Interviewer: What is the target, and where does the binder sit?

Designer: It is the ribonuclease VapC from Actinomycetes. The site combines a largely nonpolar patch on its helices with an acidic loop.

Interviewer: The target sequence is: MIVWDTGPLIAAADSDDEHHARSVALMRRTPRPLLVPYPVLTEVCFMLEREKGTRAEAAFLRSISTGQISLIPLARQDLDRMVELVEKYSDFPLGAVDASVLAITERLDADAIATLDRRHFSVVRLTKPVALLP

The starting minibinder, 91 residues long, is: SLLDDDSGDFYFIFDLFQNPEAMEKYEKKMEEIRESAKALGMTEQEYRKLRKKVRKKRAELKQKYYDKYGDSPKAEELLKKELEKEIKKML

Here is the predicted structure of the unmutated complex.
């Protein structure tokens, strides 16, 4: 089970992204639906519209409406955990979107996080070891 | 080539699964990128980074020359000439 952060989703949607090939490869080998936290949805949409335009944003939204991507809503316990995480890692600082990915990863007992931000995700200690992909 | 304006191209893998023609176009584009990177002696990752710089510069120059001359052959010629010069600096 893999929980998806913003970076690989943006990279897979932009053939000029330096991480495009490895993000697409990860996406191809991952069983569908891809698990995407709701806060990640908003960040992806904002960045895709800005960098690639409305067609890219619409294609991402279509992947959700056609069942290729499953949105994971925040539960109250995720928000409580996010408070702990952002306070503990305030020096980064750890952003709320990253904290939501981490909290959902713990609640779902996921094996991995799909992210390009190894610097931040490798430092955060979770209740179980979690792989960082690609 | 780096001068070609493919900024309107968009490929998302889930759309490609449903459309064999779009998948073929995507695969040809990926092979083209691989071949161009090799010809320039750089990795695909480095070449993609270069392509992104060129795309951003092209958008900047398009705004500059289209604001002044409209969407015209003159604007396009000036854009291409300056873009070629900027690409040489990036290499």
């Amino acid at each position: 089970m893999i929980v998806w952060d913003t970076g690989p989703l943006i990279a897979a949607a932009d053939s000029d992204d330096e991480h495009h090939a490895r993000s697409v490869a990860l996406m191809r080998r991952t069983p569908r639906p891809l698990l995407v936290p709701y806060p990640v949805l908003t960040e992806v949409c904002f960045m895709l519209e800005r960098e690639k335009g409305t067609r890219a944003e619409a294609a991402f939204l279509r992947s959700i409406s056609t069942g290729q991507i499953s949105l994971i809503p925040l539960a109250r316990q995720d928000l409580d955990r996010m408070v702990e995480l952002v306070e503990k890692y305030s020096d980064f600082p750890l952003g709320a979107v990253d904290a939501s990915v981490l909290a959902i990863t713990e609640r779902l007992d996921a094996d991995a996080i799909a992210t390009l931000d190894r610097r931040h995700f490798s430092v955060v200690r979770l209740t179980k070891p979690v792989a960082l992909l690609p | 080539s780096l001068l070609d304006d493919d900024s309107g191209d968009f490929y998302f893998i889930f759309d490609l699964f449903q459309n064999p023609e779009a998948m073929e176009k995507y695969e040809k584009k990926m092979e083209e990128i691989r071949e161009s990177a090799k010809a320039l002696g750089m990795t695909e990752q480095e070449y993609r980074k270069l392509r992104k710089k060129v795309r951003k510069k092209r958008a900047e120059l398009k705004q500059k020359y289209y604001d002044k001359y409209g969407d015209s052959p003159k604007a396009e010629e000036l854009l291409k000439k300056e873009l070629e010069k900027e690409i040489k600096k990036m290499l």

What is the evidence?

Designer: Every structure and binding effect here comes from a model's predictions, not from measurement.

Interviewer: What does R to A at position 48 of the binder do?

Designer: R48, in helix 3, hydrogen-bonds to the backbone of target S15 and rests against target D16, D17 and H20. The mutant is probably less likely to bind, by the model. Alanine only grazes that loop, presumably lacking the reach. The starting design remains the incumbent, our best so far.

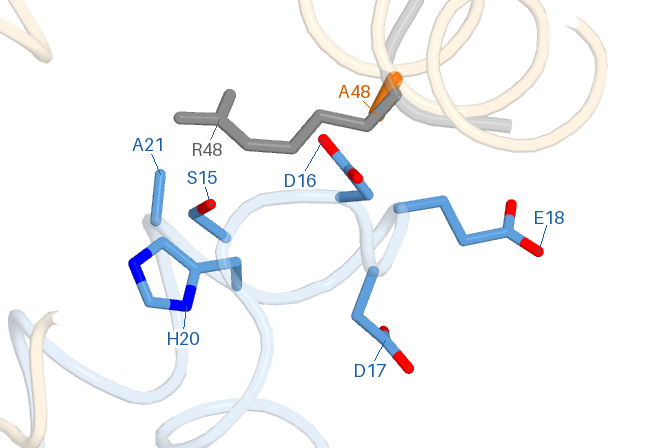
R to A at position 48 beside target S15 to E18 and H20, with the old side chain gray, the new orange and target residues blue. Throughout, dashed lines are the polar contacts of just the one model drawn; the discussion ignores those that don't recur across predictions.

Interviewer: And R to D at position 51?

Designer: R51, also in helix 3, forms a salt bridge with target D16. The change is predicted to be very damaging. No reliable pose emerges, plausibly because aspartate repels the acidic loop.

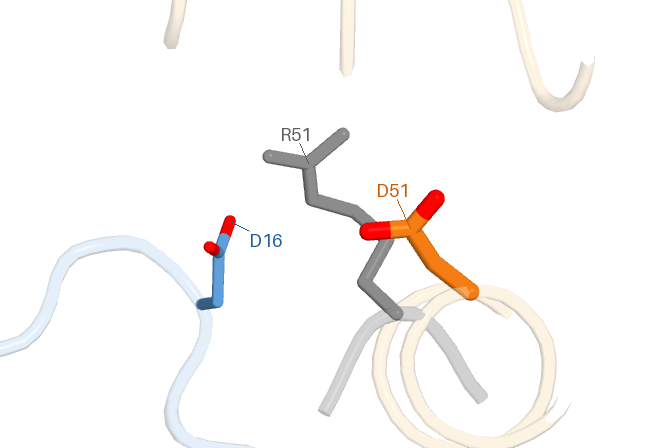
R to D at position 51, beside target D16.

Interviewer: Q to H at position 45, with R to H at position 51?

Designer: Q45 hydrogen-bonds from helix 3 to target E18, while R51 pairs with target D16. By the model, binding is far less likely, and the placement is uncertain. Mostly neutral histidine may replace arginine poorly, though neither change is isolated.

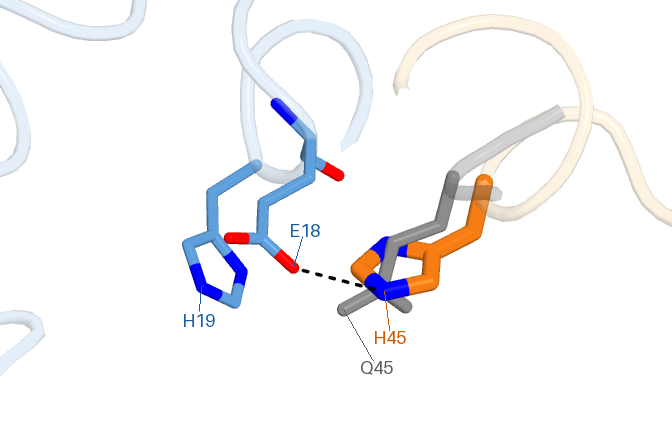
Q to H at position 45, near target E18 and H19.

Interviewer: F to S at position 10, with Q to Y at position 45?

Designer: The binder's loop residue F10 covers target A13, A56 and A59, and Q45 meets target E18. The pair is predicted to be very damaging, with no dependable docking. Losing nonpolar cover could contribute.

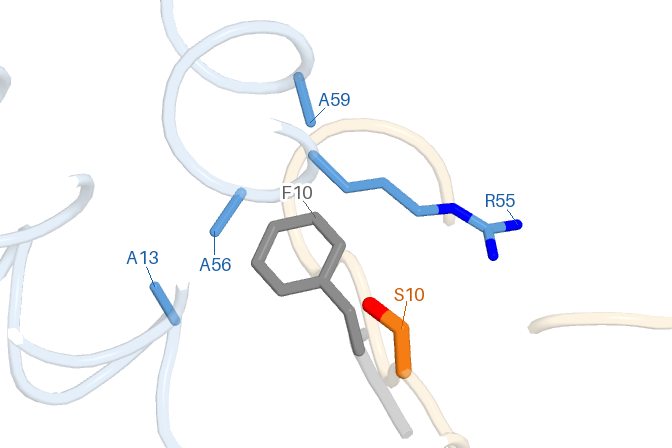
F to S at position 10, near target A13, A56 and A59.

Interviewer: F to M at position 10, with R to M at position 48?

Designer: F10 lies on those alanines, and R48 along the acidic loop. This mutant is far less likely to bind, by the model, and has no clear pose. Methionine offers neither ring nor charge, and either loss might matter.

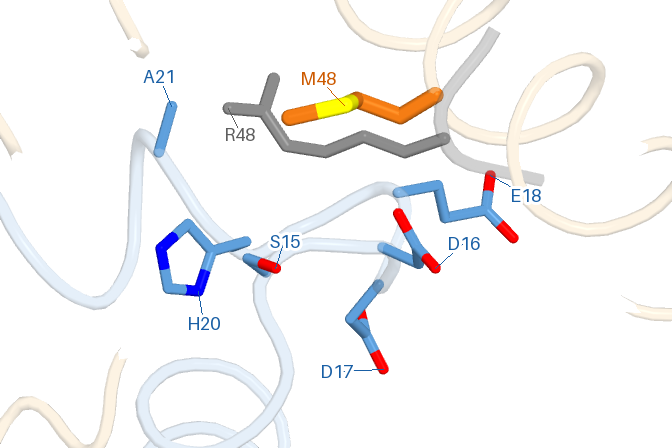
R to M at position 48, beside target S15 to E18.

Interviewer: R to N at position 48 alone?

Designer: Here the arginine reaching target S15 becomes a short amide, which is predicted to be very damaging. The contacts are too uncertain to read, but polarity alone seems insufficient.

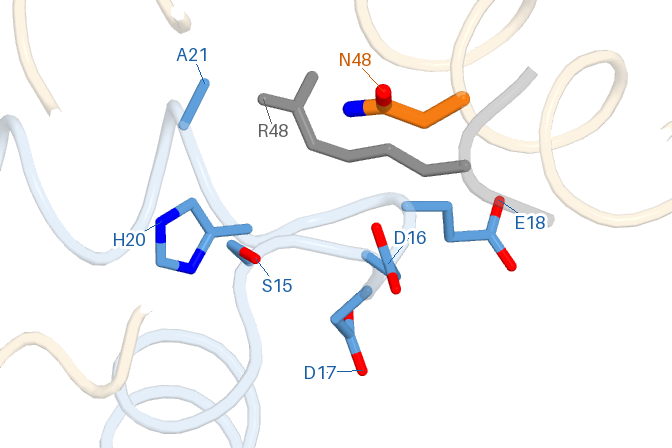
R to N at position 48, beside target S15 to E18.

Interviewer: F to Y at position 17?

Designer: F17, in helix 1, leans on target R32. The mutant is far more likely to bind, by the model, and becomes the incumbent. Tyrosine keeps that contact, and binder Y26 settles against target H20. A hydroxyl may suit this polar edge, but the contacts hardly explain so large a gain.

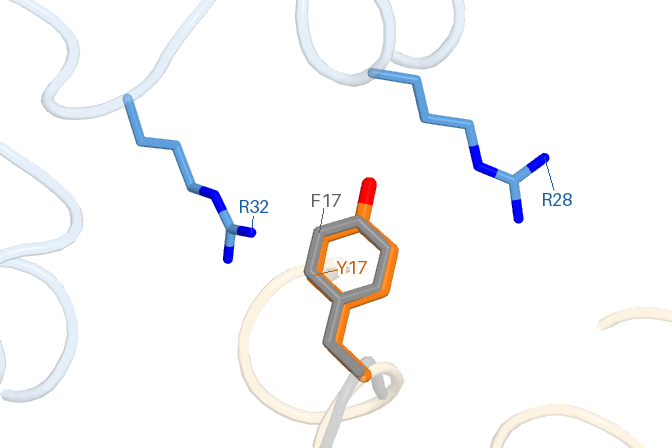
F to Y at position 17, near target R28 and R32.

Interviewer: F to Y at position 10, with R to A at position 55?

Designer: F10 covers the alanine patch. Binder R55, in helix 3, bridges to target D14, D16 and E51. Together the changes are predicted to be very damaging. Tyrosine loses target A13 and alanine holds no lasting contact, so both may cost something.

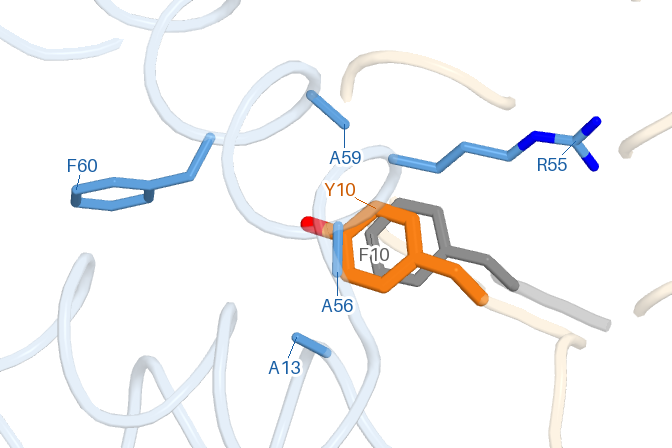
F to Y at position 10, near target A13, A56 and A59.

Interviewer: F to L at position 10, with Y to F at position 17?

Designer: F10 touches the same alanines, and Y17 touches target R32. The model makes binding far less likely. Leucine shifts to target R55 and A56, and phenylalanine to target R28. The binder's loop also loses backbone hydrogen bonds. Undoing Y17 probably accounts for some of the drop.

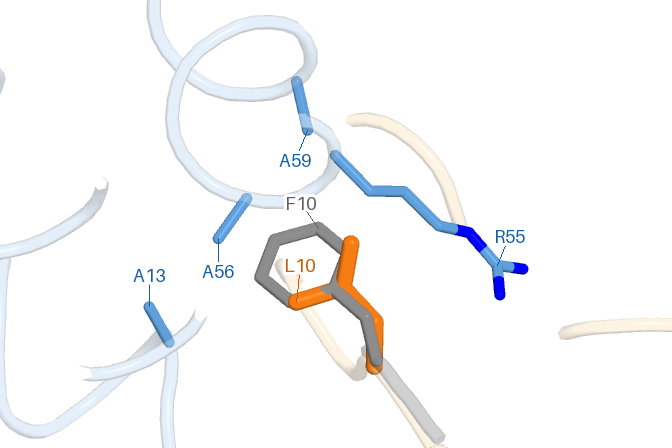
F to L at position 10, near target A13, R55, A56 and A59.

Interviewer: F to W at position 12, with Q to K at position 45?

Designer: From the binder's loop, F12 contacts target A12, A13, M27 and F60. Q45 hydrogen-bonds to target E18. The pair is predicted to be advantageous, and both join Y17 in the incumbent. Tryptophan keeps those contacts, adds target A59 and hydrogen-bonds to target S63, while lysine forms a salt bridge with target E18. Either could help.

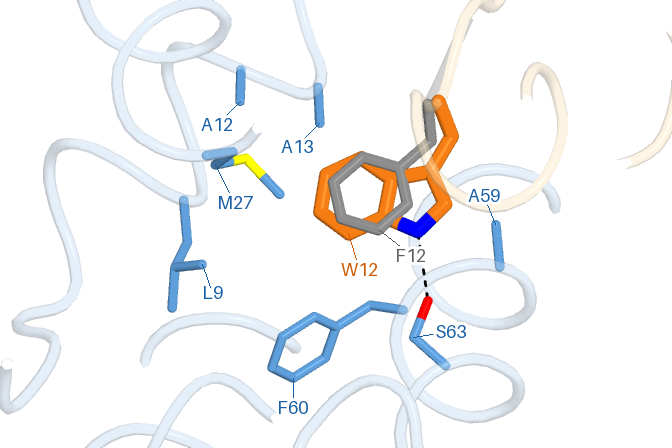
F to W at position 12, among target A12, M27, F60 and S63.

Interviewer: W to F at position 12 alone?

Designer: W12 spans the nonpolar patch and bonds to target S63. The mutant is less likely to bind, by the model. Phenylalanine gives up target A59 and S63. Since K45 stays, tryptophan appears to contribute in its own right.

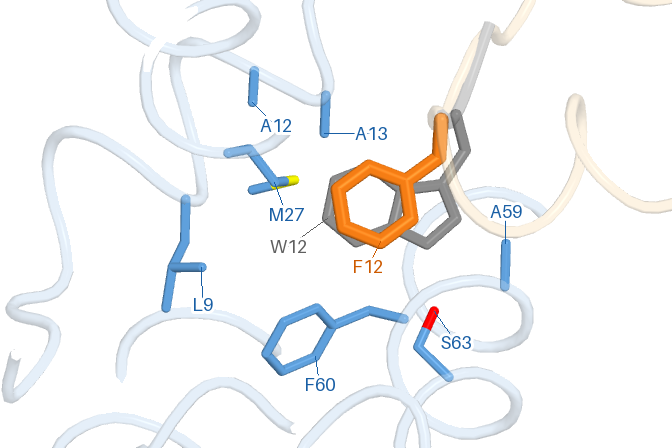
W to F at position 12, among target M27, A59, F60 and S63.

Interviewer: R to S at position 48, with K to R at position 52?

Designer: R48 lines the acidic loop, and binder K52, on the same helix, pairs with target D14, D17 and E51. This is predicted to be very damaging. Serine bonds to the backbone of target D16 and E18, but R52 merely brushes the loop. The lost salt bridges may outweigh the new bonds.

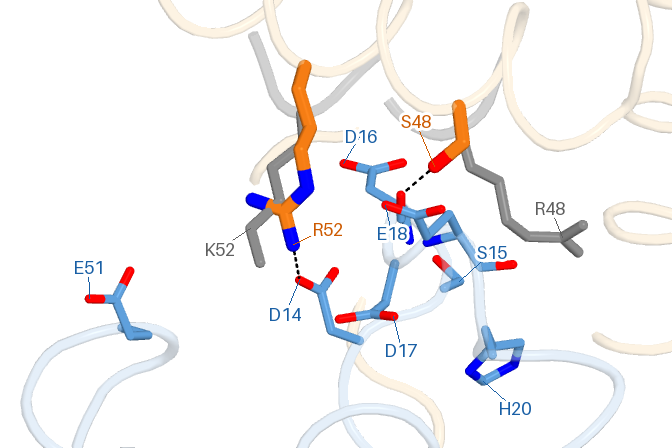
R to S at position 48 and K to R at position 52, near target D14 to E18 and E51.

Interviewer: K to R at position 45, with R to F at position 51?

Designer: They pair with target E18 and D16, respectively. By the model, the mutant is far less likely to bind. R45 keeps its bridge but approaches the positive target R22, and F51 touches target D16 without pairing charges. Both effects could hurt.

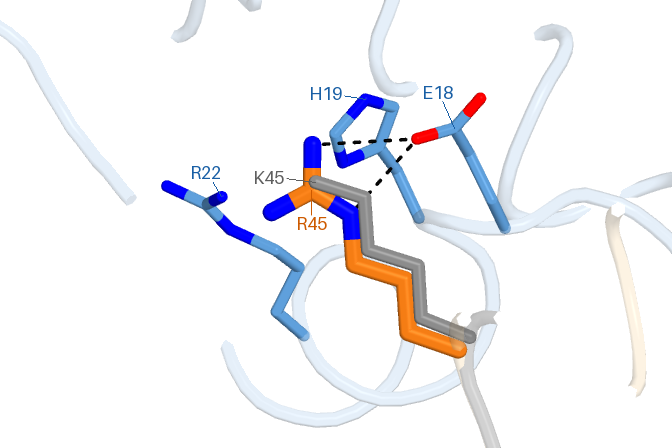
K to R at position 45, near target E18 and R22.

Interviewer: E to Q at position 27, with R to E at position 48?

Designer: E27, in helix 2, bridges to target R28, and R48 bonds to target S15. The combination is predicted to be very damaging. Both links vanish, and E48 sits against target D16, where repulsion is likely.

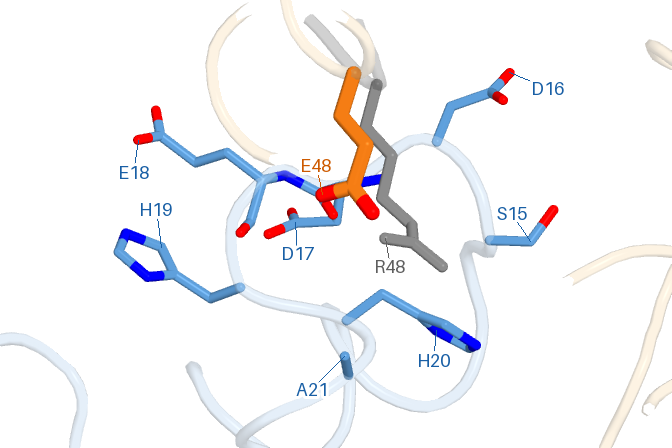
R to E at position 48, beside target S15 to A21.

Interviewer: Y to W at position 11, with W to I at position 12?

Designer: Loop residue Y11 only skims target A12, A13 and S15, while W12 covers the nonpolar patch. Binding is far less likely, by the model. W11 gains hydrogen bonds to target A13 and S15, but I12 retains only target A59, suggesting that the gains cannot replace the ring at position 12.

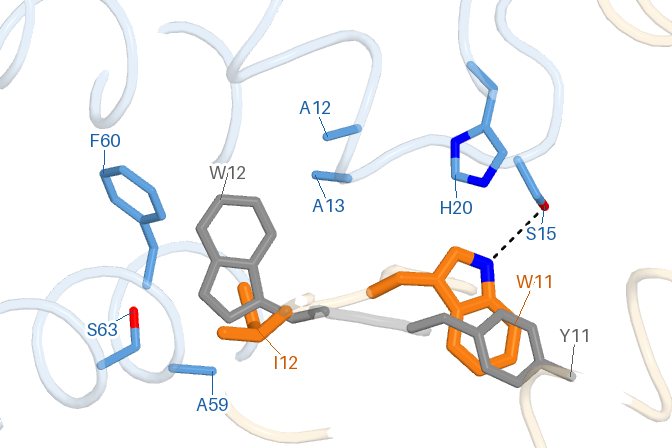
Y to W at position 11 and W to I at position 12, near target A13, S15 and A59.

Interviewer: W to F at position 12, with E to K at position 35?

Designer: W12 reaches target A59 and S63, whereas E35, in helix 2, has no stable partner on the target. The pair is predicted to be damaging. K35 finds no partner either, so phenylalanine's loss of those contacts is again the likely cause.

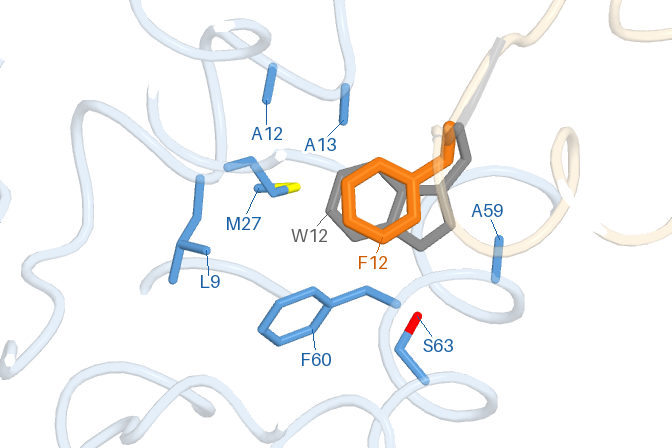
W to F at position 12, among target A13, M27, A59 and S63.

Interviewer: W to L at position 12, with K to R at position 56?

Designer: W12 sits across its patch, and K56, in helix 3, scarcely reaches target E51. The mutant is far less likely to bind, by the model. R56 gains a salt bridge to target E51, but leucine holds only target A59, probably leaving the patch underfilled.

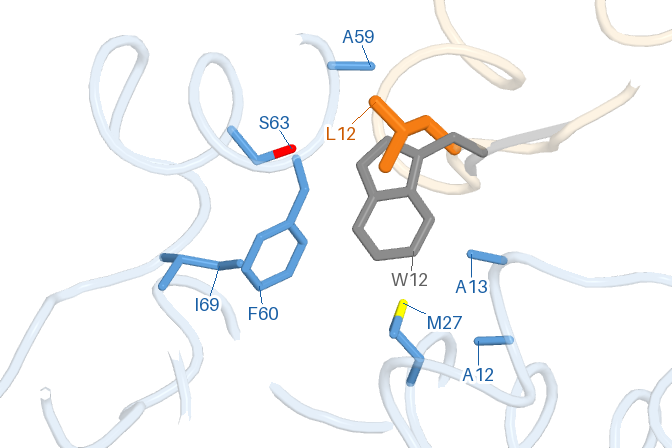
W to L at position 12, among target M27, A59, F60 and S63.

Interviewer: Which design comes out best?

Designer: The incumbent carrying W12, Y17 and K45, which by the model is far more likely to bind than the start. Its sequence is: SLLDDDSGDFYWIFDLYQNPEAMEKYEKKMEEIRESAKALGMTEKEYRKLRKKVRKKRAELKQKYYDKYGDSPKAEELLKKELEKEIKKML

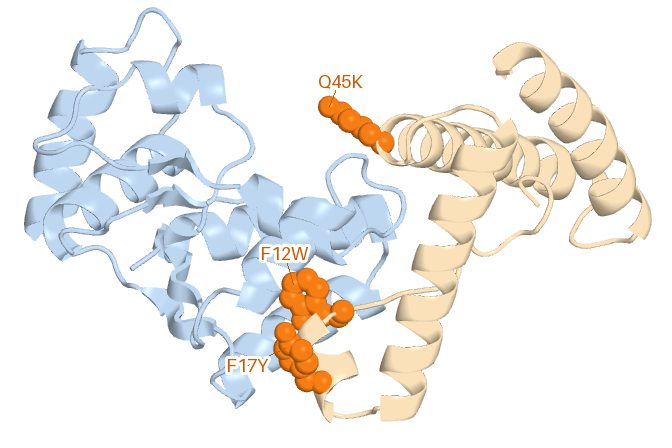
The final complex, with the target pale blue, the binder pale orange and side chains differing from the start as orange spheres.

Interviewer: So what does this target want from a binder?

Designer: The predictions favor aromatic rings on the helical patch and its edge: tryptophan at position 12, reaching target S63, tyrosine at 17 against target R32, and probably phenylalanine at 10, though it never changes alone. Binder I13 and F14 add nonpolar contacts but are untested.

Facing the acidic loop, they favor long, positive side chains on helix 3. The case is clearest for R48 and R51, while that for binder K45, K52 and R55 rests on paired changes. They argue against acidic or short residues at 48 and 51, and against smaller side chains at 12, even when new contacts appear elsewhere.